Acyl carrier protein (Streptomyces) minibinder: notes on the interface, swap by swap

The target is the acyl carrier protein from Streptomyces.

Target sequence: MSGENYRRFEEIVTANCPMAEAGKPLSPDVDLVELGMDSLQIVSTMLQLEEAFEVTLPEEHMTLETFTTPGHLWAFVELALGERSGGQLRT
Starting binder, 75 residues: SPSFFEALIEYLERMLEELSEENSPFAEAVKELLETFIRRLRRAGDDEEAVAKLVRRFQKRFEFLKEFYDALEAQ

Structure prediction before any mutation:
Amino acid sequence: MSGENYRRFEEIVTANCPMAEAGKPLSPDVDLVELGMDSLQIVSTMLQLEEAFEVTLPEEHMTLETFTTPGHLWAFVELALGERSGGQLRT
Amino acid sequence: SPSFFEALIEYLERMLEELSEENSPFAEAVKELLETFIRRLRRAGDDEEAVAKLVRRFQKRFEFLKEFYDALEAQ
């Protein structure tokens, strides 16, 4: 997995956290809700990640824990990337 | 069938219109998810298997959004 993918992920998450400082690395352990991620930011983040990585985030693995920290959310994105087969598209 | 697809789209667009006056962050989240659902349904067209998958997928996403909202309100 390239650092380019994580950088894209970090940019998307930061853009959806009003309390985060642009240009600063996002700690994998920071509480995203404390950074201002609410219901709207959850939906926006989910949809932006799907578009950027060309995946469908698997709902059966989507839990409240998933959106608690960047580390948990990145692990979720990695799961979706690993499940992607050539030609599988968003539905 | 096309008639089911057309009825579903019409129903969802009516829900979106009814939410148009709601300004809460949760209402905005529901509207964005609903708009995306409608867009993906229109792209699927009369592909019944794709439509069925989208319906099941978005039902779970609305359920997750509600669960997340309820958790925030409990804080």

Both the structures and the binding calls here were computed by structure prediction; none of it was measured.

The first mutant combined F26M, L54D and R61S, and was predicted to bind far more loosely than the starting design. The start therefore stayed the working design, as the current best did whenever a mutant was not predicted better. Binder Arg61, on helix 3, had packed on target Met46 and Glu59, paired with Glu50 and Glu59, and hydrogen-bonded to the backbone of Leu57. Serine is short and uncharged, so it probably could not replace that. Phe26 had only grazed Ser39, and Leu54 had no steady target contact. The mutant's pose was too uncertain to read.

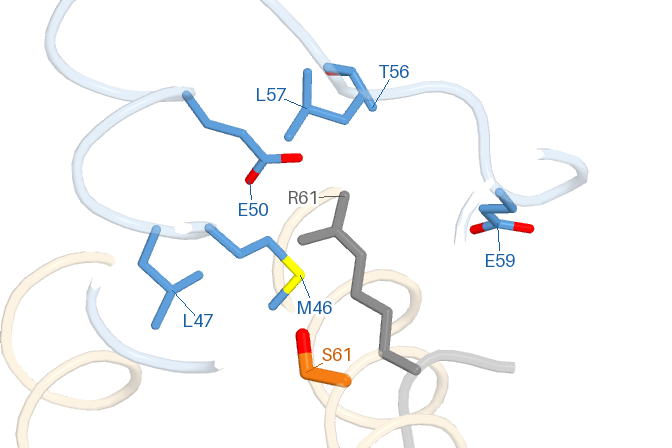
Close-up of R61S with the old side chain in gray, the new one in orange and target residues Met46, Glu50, Leu57 and Glu59 among those in blue. The close-ups each come from a single predicted structure, whose polar contacts are dashed; the text goes by what most predictions agree on, which may be fewer bonds.

With E28L, L54K and F68D made together, binding was likely to be much poorer than in the working design. Binder Phe68, on helix 3, had sat against target Val33, Asp38, Ser39, Ile42 and Leu64. Aspartate swaps that ring for a negative charge, a likely poor match for greasy neighbors and for Asp38. Glu28 had packed on Leu40. No reliable new contacts were modelled, and the three effects can't be separated.

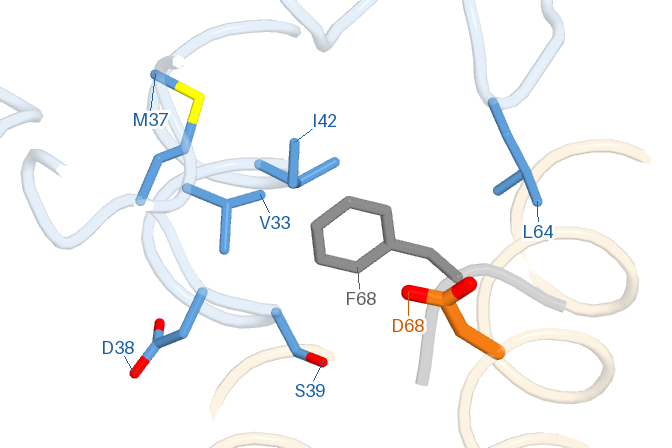
Close-up of F68D, laid onto the earlier design's pose, with target residues Val33, Asp38, Ser39, Ile42 and Leu64.

The next pair, L54I and R61P, was best thought of as a large predicted downgrade to binding. Proline removes Arg61's charge, and with it any pairing with target Glu50 and Glu59; it also tends to disrupt a helix, which may be why the model lost a dependable pose. Leu54 had not been touching the target, so the contacts say nothing about L54I.

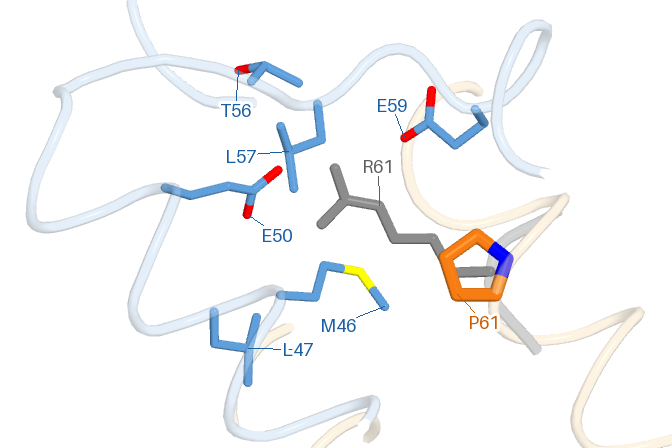
Close-up of R61P, laid onto the earlier design's pose, with target residues Met46, Glu50, Leu57 and Glu59.

Mutant E32D, L54V, F68L: predicted target binding strongly diminished. Leu68 kept Ser39 and Ile42 but lost Val33, Asp38 and Leu64, plausibly because it is smaller than phenylalanine and has no ring. On helix 2, binder Glu32 had packed on target Val43 and Leu47; the shorter Asp32 instead hydrogen-bonded to Ser44. The salt bridge from binder Arg40 to Glu50 also went. Val54, like Leu54, made no steady target contact.

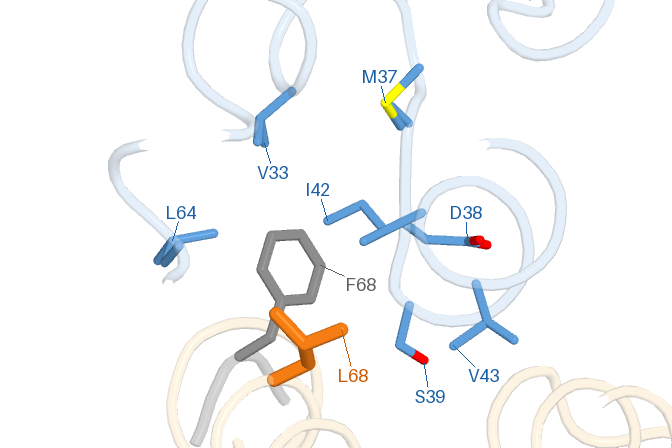
Close-up of F68L with target residues Val33, Asp38, Ser39, Ile42 and Leu64.

The mutant with T36V, R40S and F64W was likely a far looser binder than the working design. Phe64, on helix 3, had packed on target Met62, Thr63, Leu64 and Phe67. In a shifted pose, Trp64 lay against Met46, Glu59 and Met62, with a hydrogen bond to the Met62 backbone. Tryptophan's bulk may not have fitted the old site. Ser40 lost the charge pairing with Glu50, while Val36 still packed on Leu47, as Thr36 had.

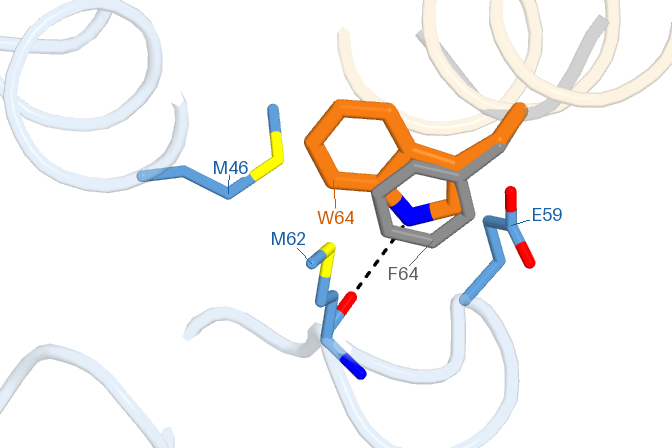
Close-up of F64W, with the old binder laid onto the new pose and target residues Met46, Glu59 and Met62.

With F64T and F68W in place, binding was likely to be poorer, though the drop was less severe than in the earlier mutants. Trp68 gained target Val43, Met62 and Phe67 and kept Ile42 and Leu64, but left Val33, Asp38 and Ser39. Thr64 only brushed Met62, as might be expected of a small side chain replacing a ring. Binder Glu73 also came near Asp38, placing two negative charges close together.

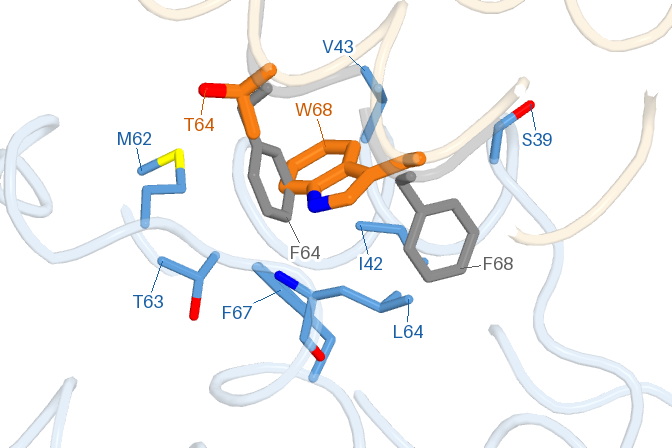
Close-up of F68W and F64T with target residues Ser39, Ile42, Met62, Leu64 and Phe67.

R43M, R57P and F64Y together amounted to a large downgrade in predicted binding. Binder Arg57, on helix 3, had packed on target Thr56 and Glu59 and formed a salt bridge with Glu59. Proline cannot supply that charge and is a poor helix former, a likely part of the trouble. Arg43 had no steady target contact. With the pose unresolved, the effect of Tyr64 could not be read.

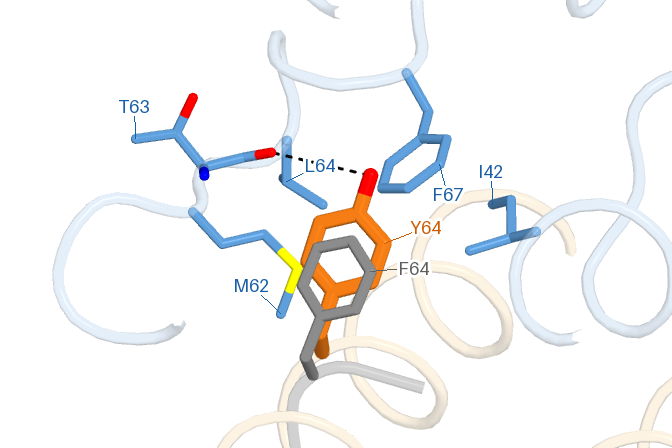
Close-up of F64Y with target residues Met62, Thr63, Leu64 and Phe67.

Mutant A29L, E67K, A71Y: target binding greatly diminished, by prediction. Binder Ala29, on helix 2, had packed on target Ser39, and on helix 3 Glu67 had packed on Leu64 while Ala71 only skimmed it. Leucine and tyrosine are much larger than alanine, so crowding is a reasonable suspicion, but the model settled on no clear pose and cannot confirm it.

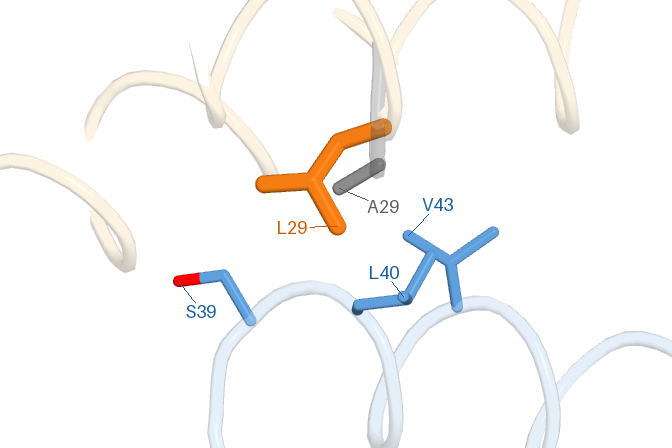
Close-up of A29L with target residues Ser39, Leu40 and Val43.

The mutant carrying P25F and L54S was likely to bind far less tightly than the working design. Phe25, at helix 2, met target Asp38 and Leu40 as lightly as Pro25 had, and Ser54 touched nothing steadily. The only listed loss was binder Leu72's packing on Val33. That seems too little to explain so large a drop.

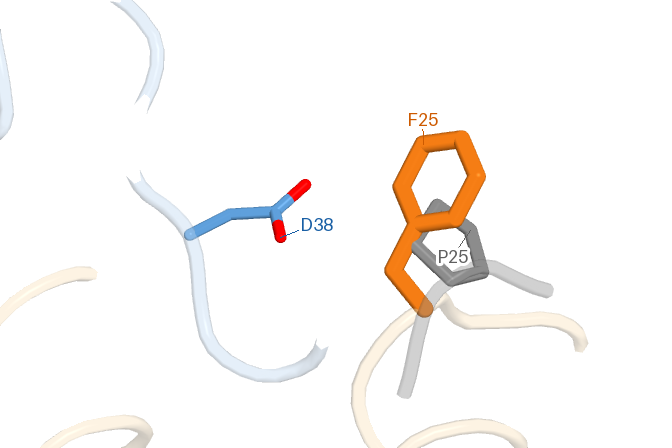
Close-up of P25F with target residue Asp38.

If R57Y and F68N were made, binding was likely to be much poorer. Asn68 kept only Leu64 of the five target residues Phe68 had packed on, which fits the loss of a large aromatic side chain. Tyr57 gave up the Glu59 salt bridge and turned to Leu47 and Glu50, hydrogen-bonding to the latter. The pose shifted, and binder Arg40 paired with Glu51 instead of Glu50.

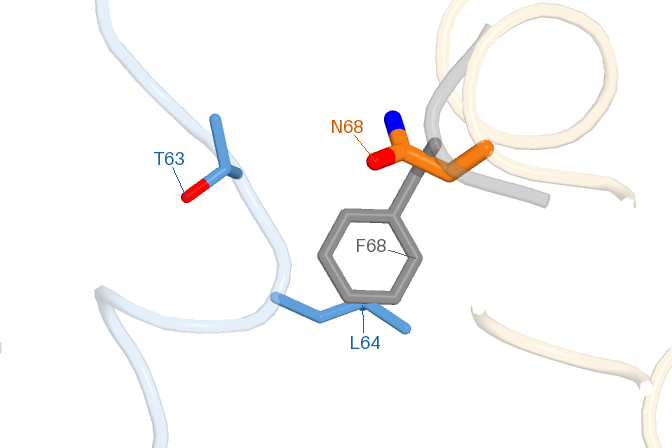
Close-up of F68N, with the old binder laid onto the new pose and target residues Thr63 and Leu64.

P25L with E32S could be thought of as another large downgrade to predicted binding. Ser32 barely reached target Val43 and Leu47, where Glu32 had packed, probably because its side chain is so short. Leu25 kept a faint touch on Asp38 but not on Leu40. Packing also disappeared between Glu28 and Leu40, Leu33 and Val43, and Phe68 and Ser39.

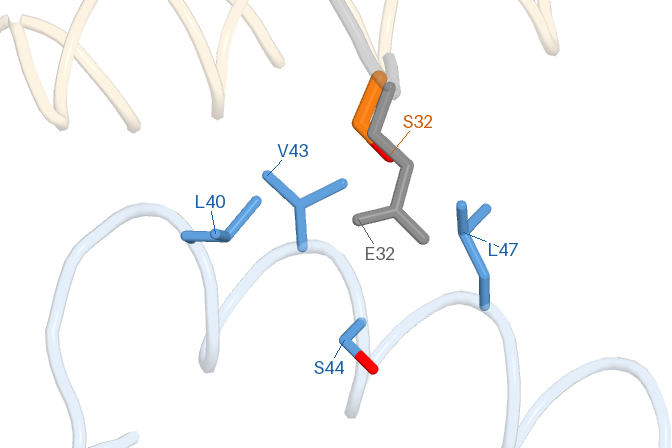
Close-up of E32S with target residues Leu40, Val43, Ser44 and Leu47.

Mutant P25S, K53E: target binding enhanced, by prediction, and both swaps were carried into the working design. Pro25 had barely met target Asp38 and Leu40; Ser25 hydrogen-bonded to Asp38, a plausible gain from a small polar side chain beside an acid. Residue 53, on helix 3, had no steady target contact before or after, so its share is unknown. Arg61 lost its hydrogen bond to the Leu57 backbone.

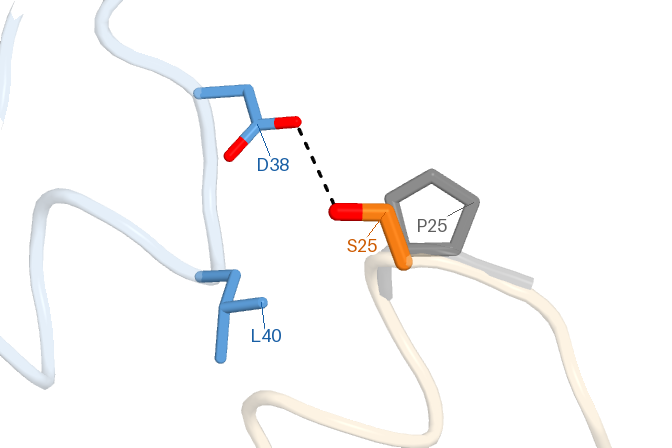
Close-up of P25S with target residues Asp38 and Leu40.

Next came E22S, N23S and K60R, a mutant likely far looser than the working design. Binder Arg60, on helix 3, packed on target Glu59 just as Lys60 had, both being positively charged. The two loop residues touched nothing steadily, before or after. Arg61 regained its Leu57 backbone hydrogen bond, while Leu72 lost Asp38. These contacts do not account for the size of the drop.

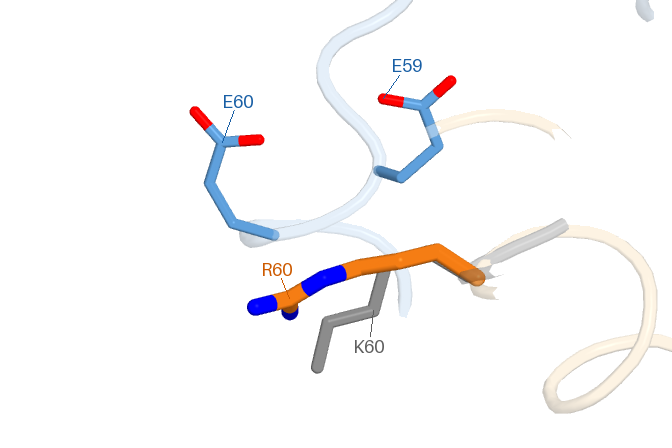
Close-up of K60R with target residues Glu59 and Glu60.

With E28K, A29G and F68Y added, binding was likely to be better, and all three joined the working design. Tyr68 kept the packing on target Asp38, Ser39, Ile42 and Leu64, lost Val33, and added a hydrogen bond to the Met37 backbone; a ring with a polar hydroxyl plausibly suits this mixed surface. Lys28 still packed on Leu40. Gly29 made only light contact, while Phe26 now packed on Ser39 and Ser25 hydrogen-bonded to the Leu40 backbone. The credit can't be divided.

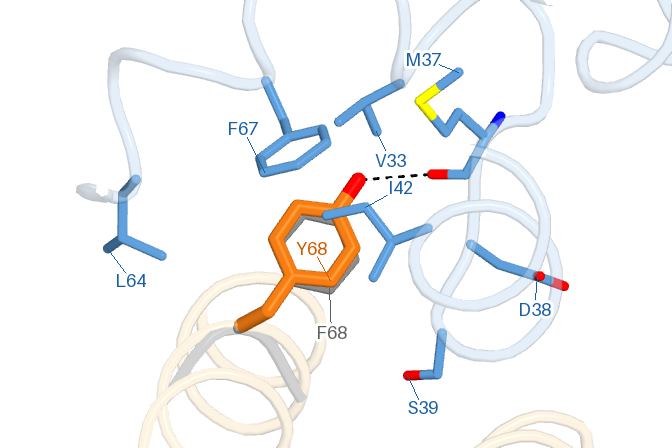
Close-up of F68Y with target residues Met37, Asp38, Ser39, Ile42 and Leu64.

A7E, E32K and K60R together were close to neutral for predicted binding, and the working design was kept. Lys32 still packed on target Val43 and Leu47, and on Ser44 in place of Glu32's hydrogen bond there; its long chain probably preserved the reach. Arg60 stayed on Glu59 and added a hydrogen bond to the Met62 backbone. Residue 7, on helix 1, had no steady target contact either way.

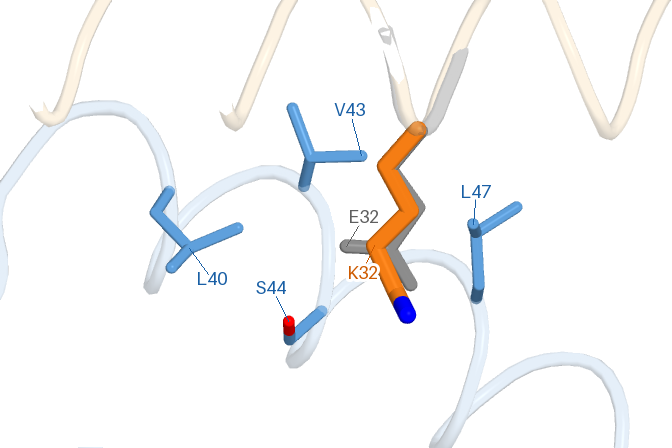
Close-up of E32K with target residues Val43, Ser44 and Leu47.

Mutant A27G, E32K: target binding preserved, by prediction, with no change to the working design. Lys32 again held target Val43 and Leu47, this time adding Leu40 and losing the Ser44 hydrogen bond. Length seems to matter more than charge sign here. Residue 27, on helix 2, made no steady contact as alanine or glycine.

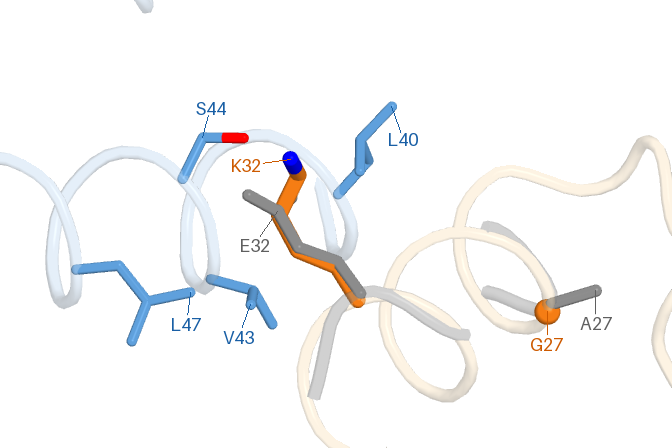
Close-up of E32K and A27G with target residues Leu40, Val43, Ser44 and Leu47.

The mutant with R61Y and F64Y was likely a far looser binder than the working design. Tyr61 packed on target Met46 and Glu50 and hydrogen-bonded to Glu50, but without arginine's positive charge it lost both salt bridges, to Glu50 and Glu59. Tyr64 kept Met62, Thr63 and Phe67, lost Leu64, and gained a hydrogen bond to the Thr63 backbone. The lost charge is a likely factor, though the swaps were not separated.

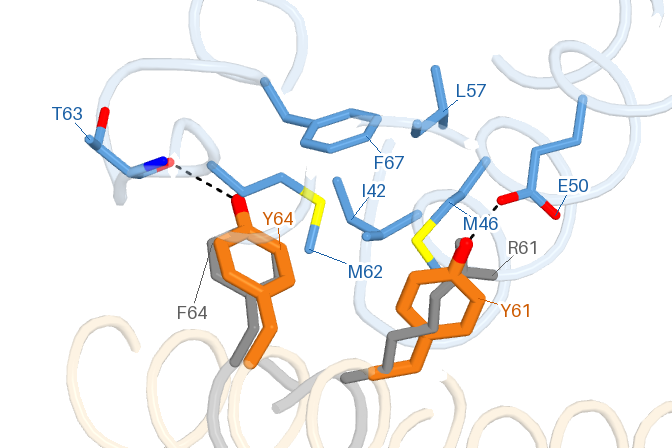
Close-up of R61Y and F64Y with target residues Met46, Glu50, Met62, Thr63 and Phe67.

The best design overall was the one carrying P25S, K53E, E28K, A29G and F68Y, predicted to bind better than the start.

Final binder: SPSFFEALIEYLERMLEELSEENSSFAKGVKELLETFIRRLRRAGDDEEAVAELVRRFQKRFEFLKEYYDALEAQ

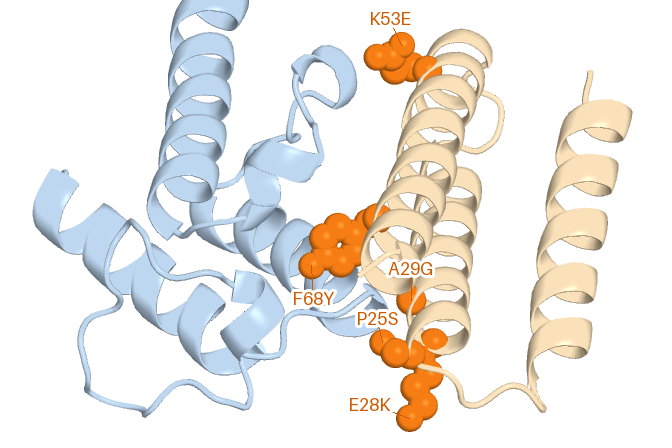
The whole final complex, with the target in pale blue, the binder in pale orange and the side chains that differ from the start as orange spheres.

What this target wants, as far as the predictions favor anything, is an aromatic patch flanked by positive charge. Binder position 68 favors a ring, best as tyrosine, against Asp38, Ser39, Ile42 and Leu64; mutants with Asp, Leu, Asn or Trp there all fell. Position 64 favors phenylalanine on Met62, Thr63, Leu64 and Phe67; those with Thr, Trp or Tyr fell. Arginines at 40, 57 and 61 answer the acidic Glu50 and Glu59, and every mutant that replaced one did worse. Lysine or arginine at 60 keeps the contact with Glu59. Position 32 favors a long side chain, Glu or Lys, over Asp or Ser, to cover Val43 and Leu47. Position 25 favors a small polar serine near Asp38 over Phe or Leu. Lys28 and Gly29 came with a gain, whereas leucine at either came with a loss. Avoid proline at 57 or 61, a negative charge at 68, and casual changes to Leu54: it lacks steady target contact, yet all five mutants that altered it fell, perhaps because it supports the binder's own fold. Nearly all these swaps were made in company, so each lesson is a lean, not a proof.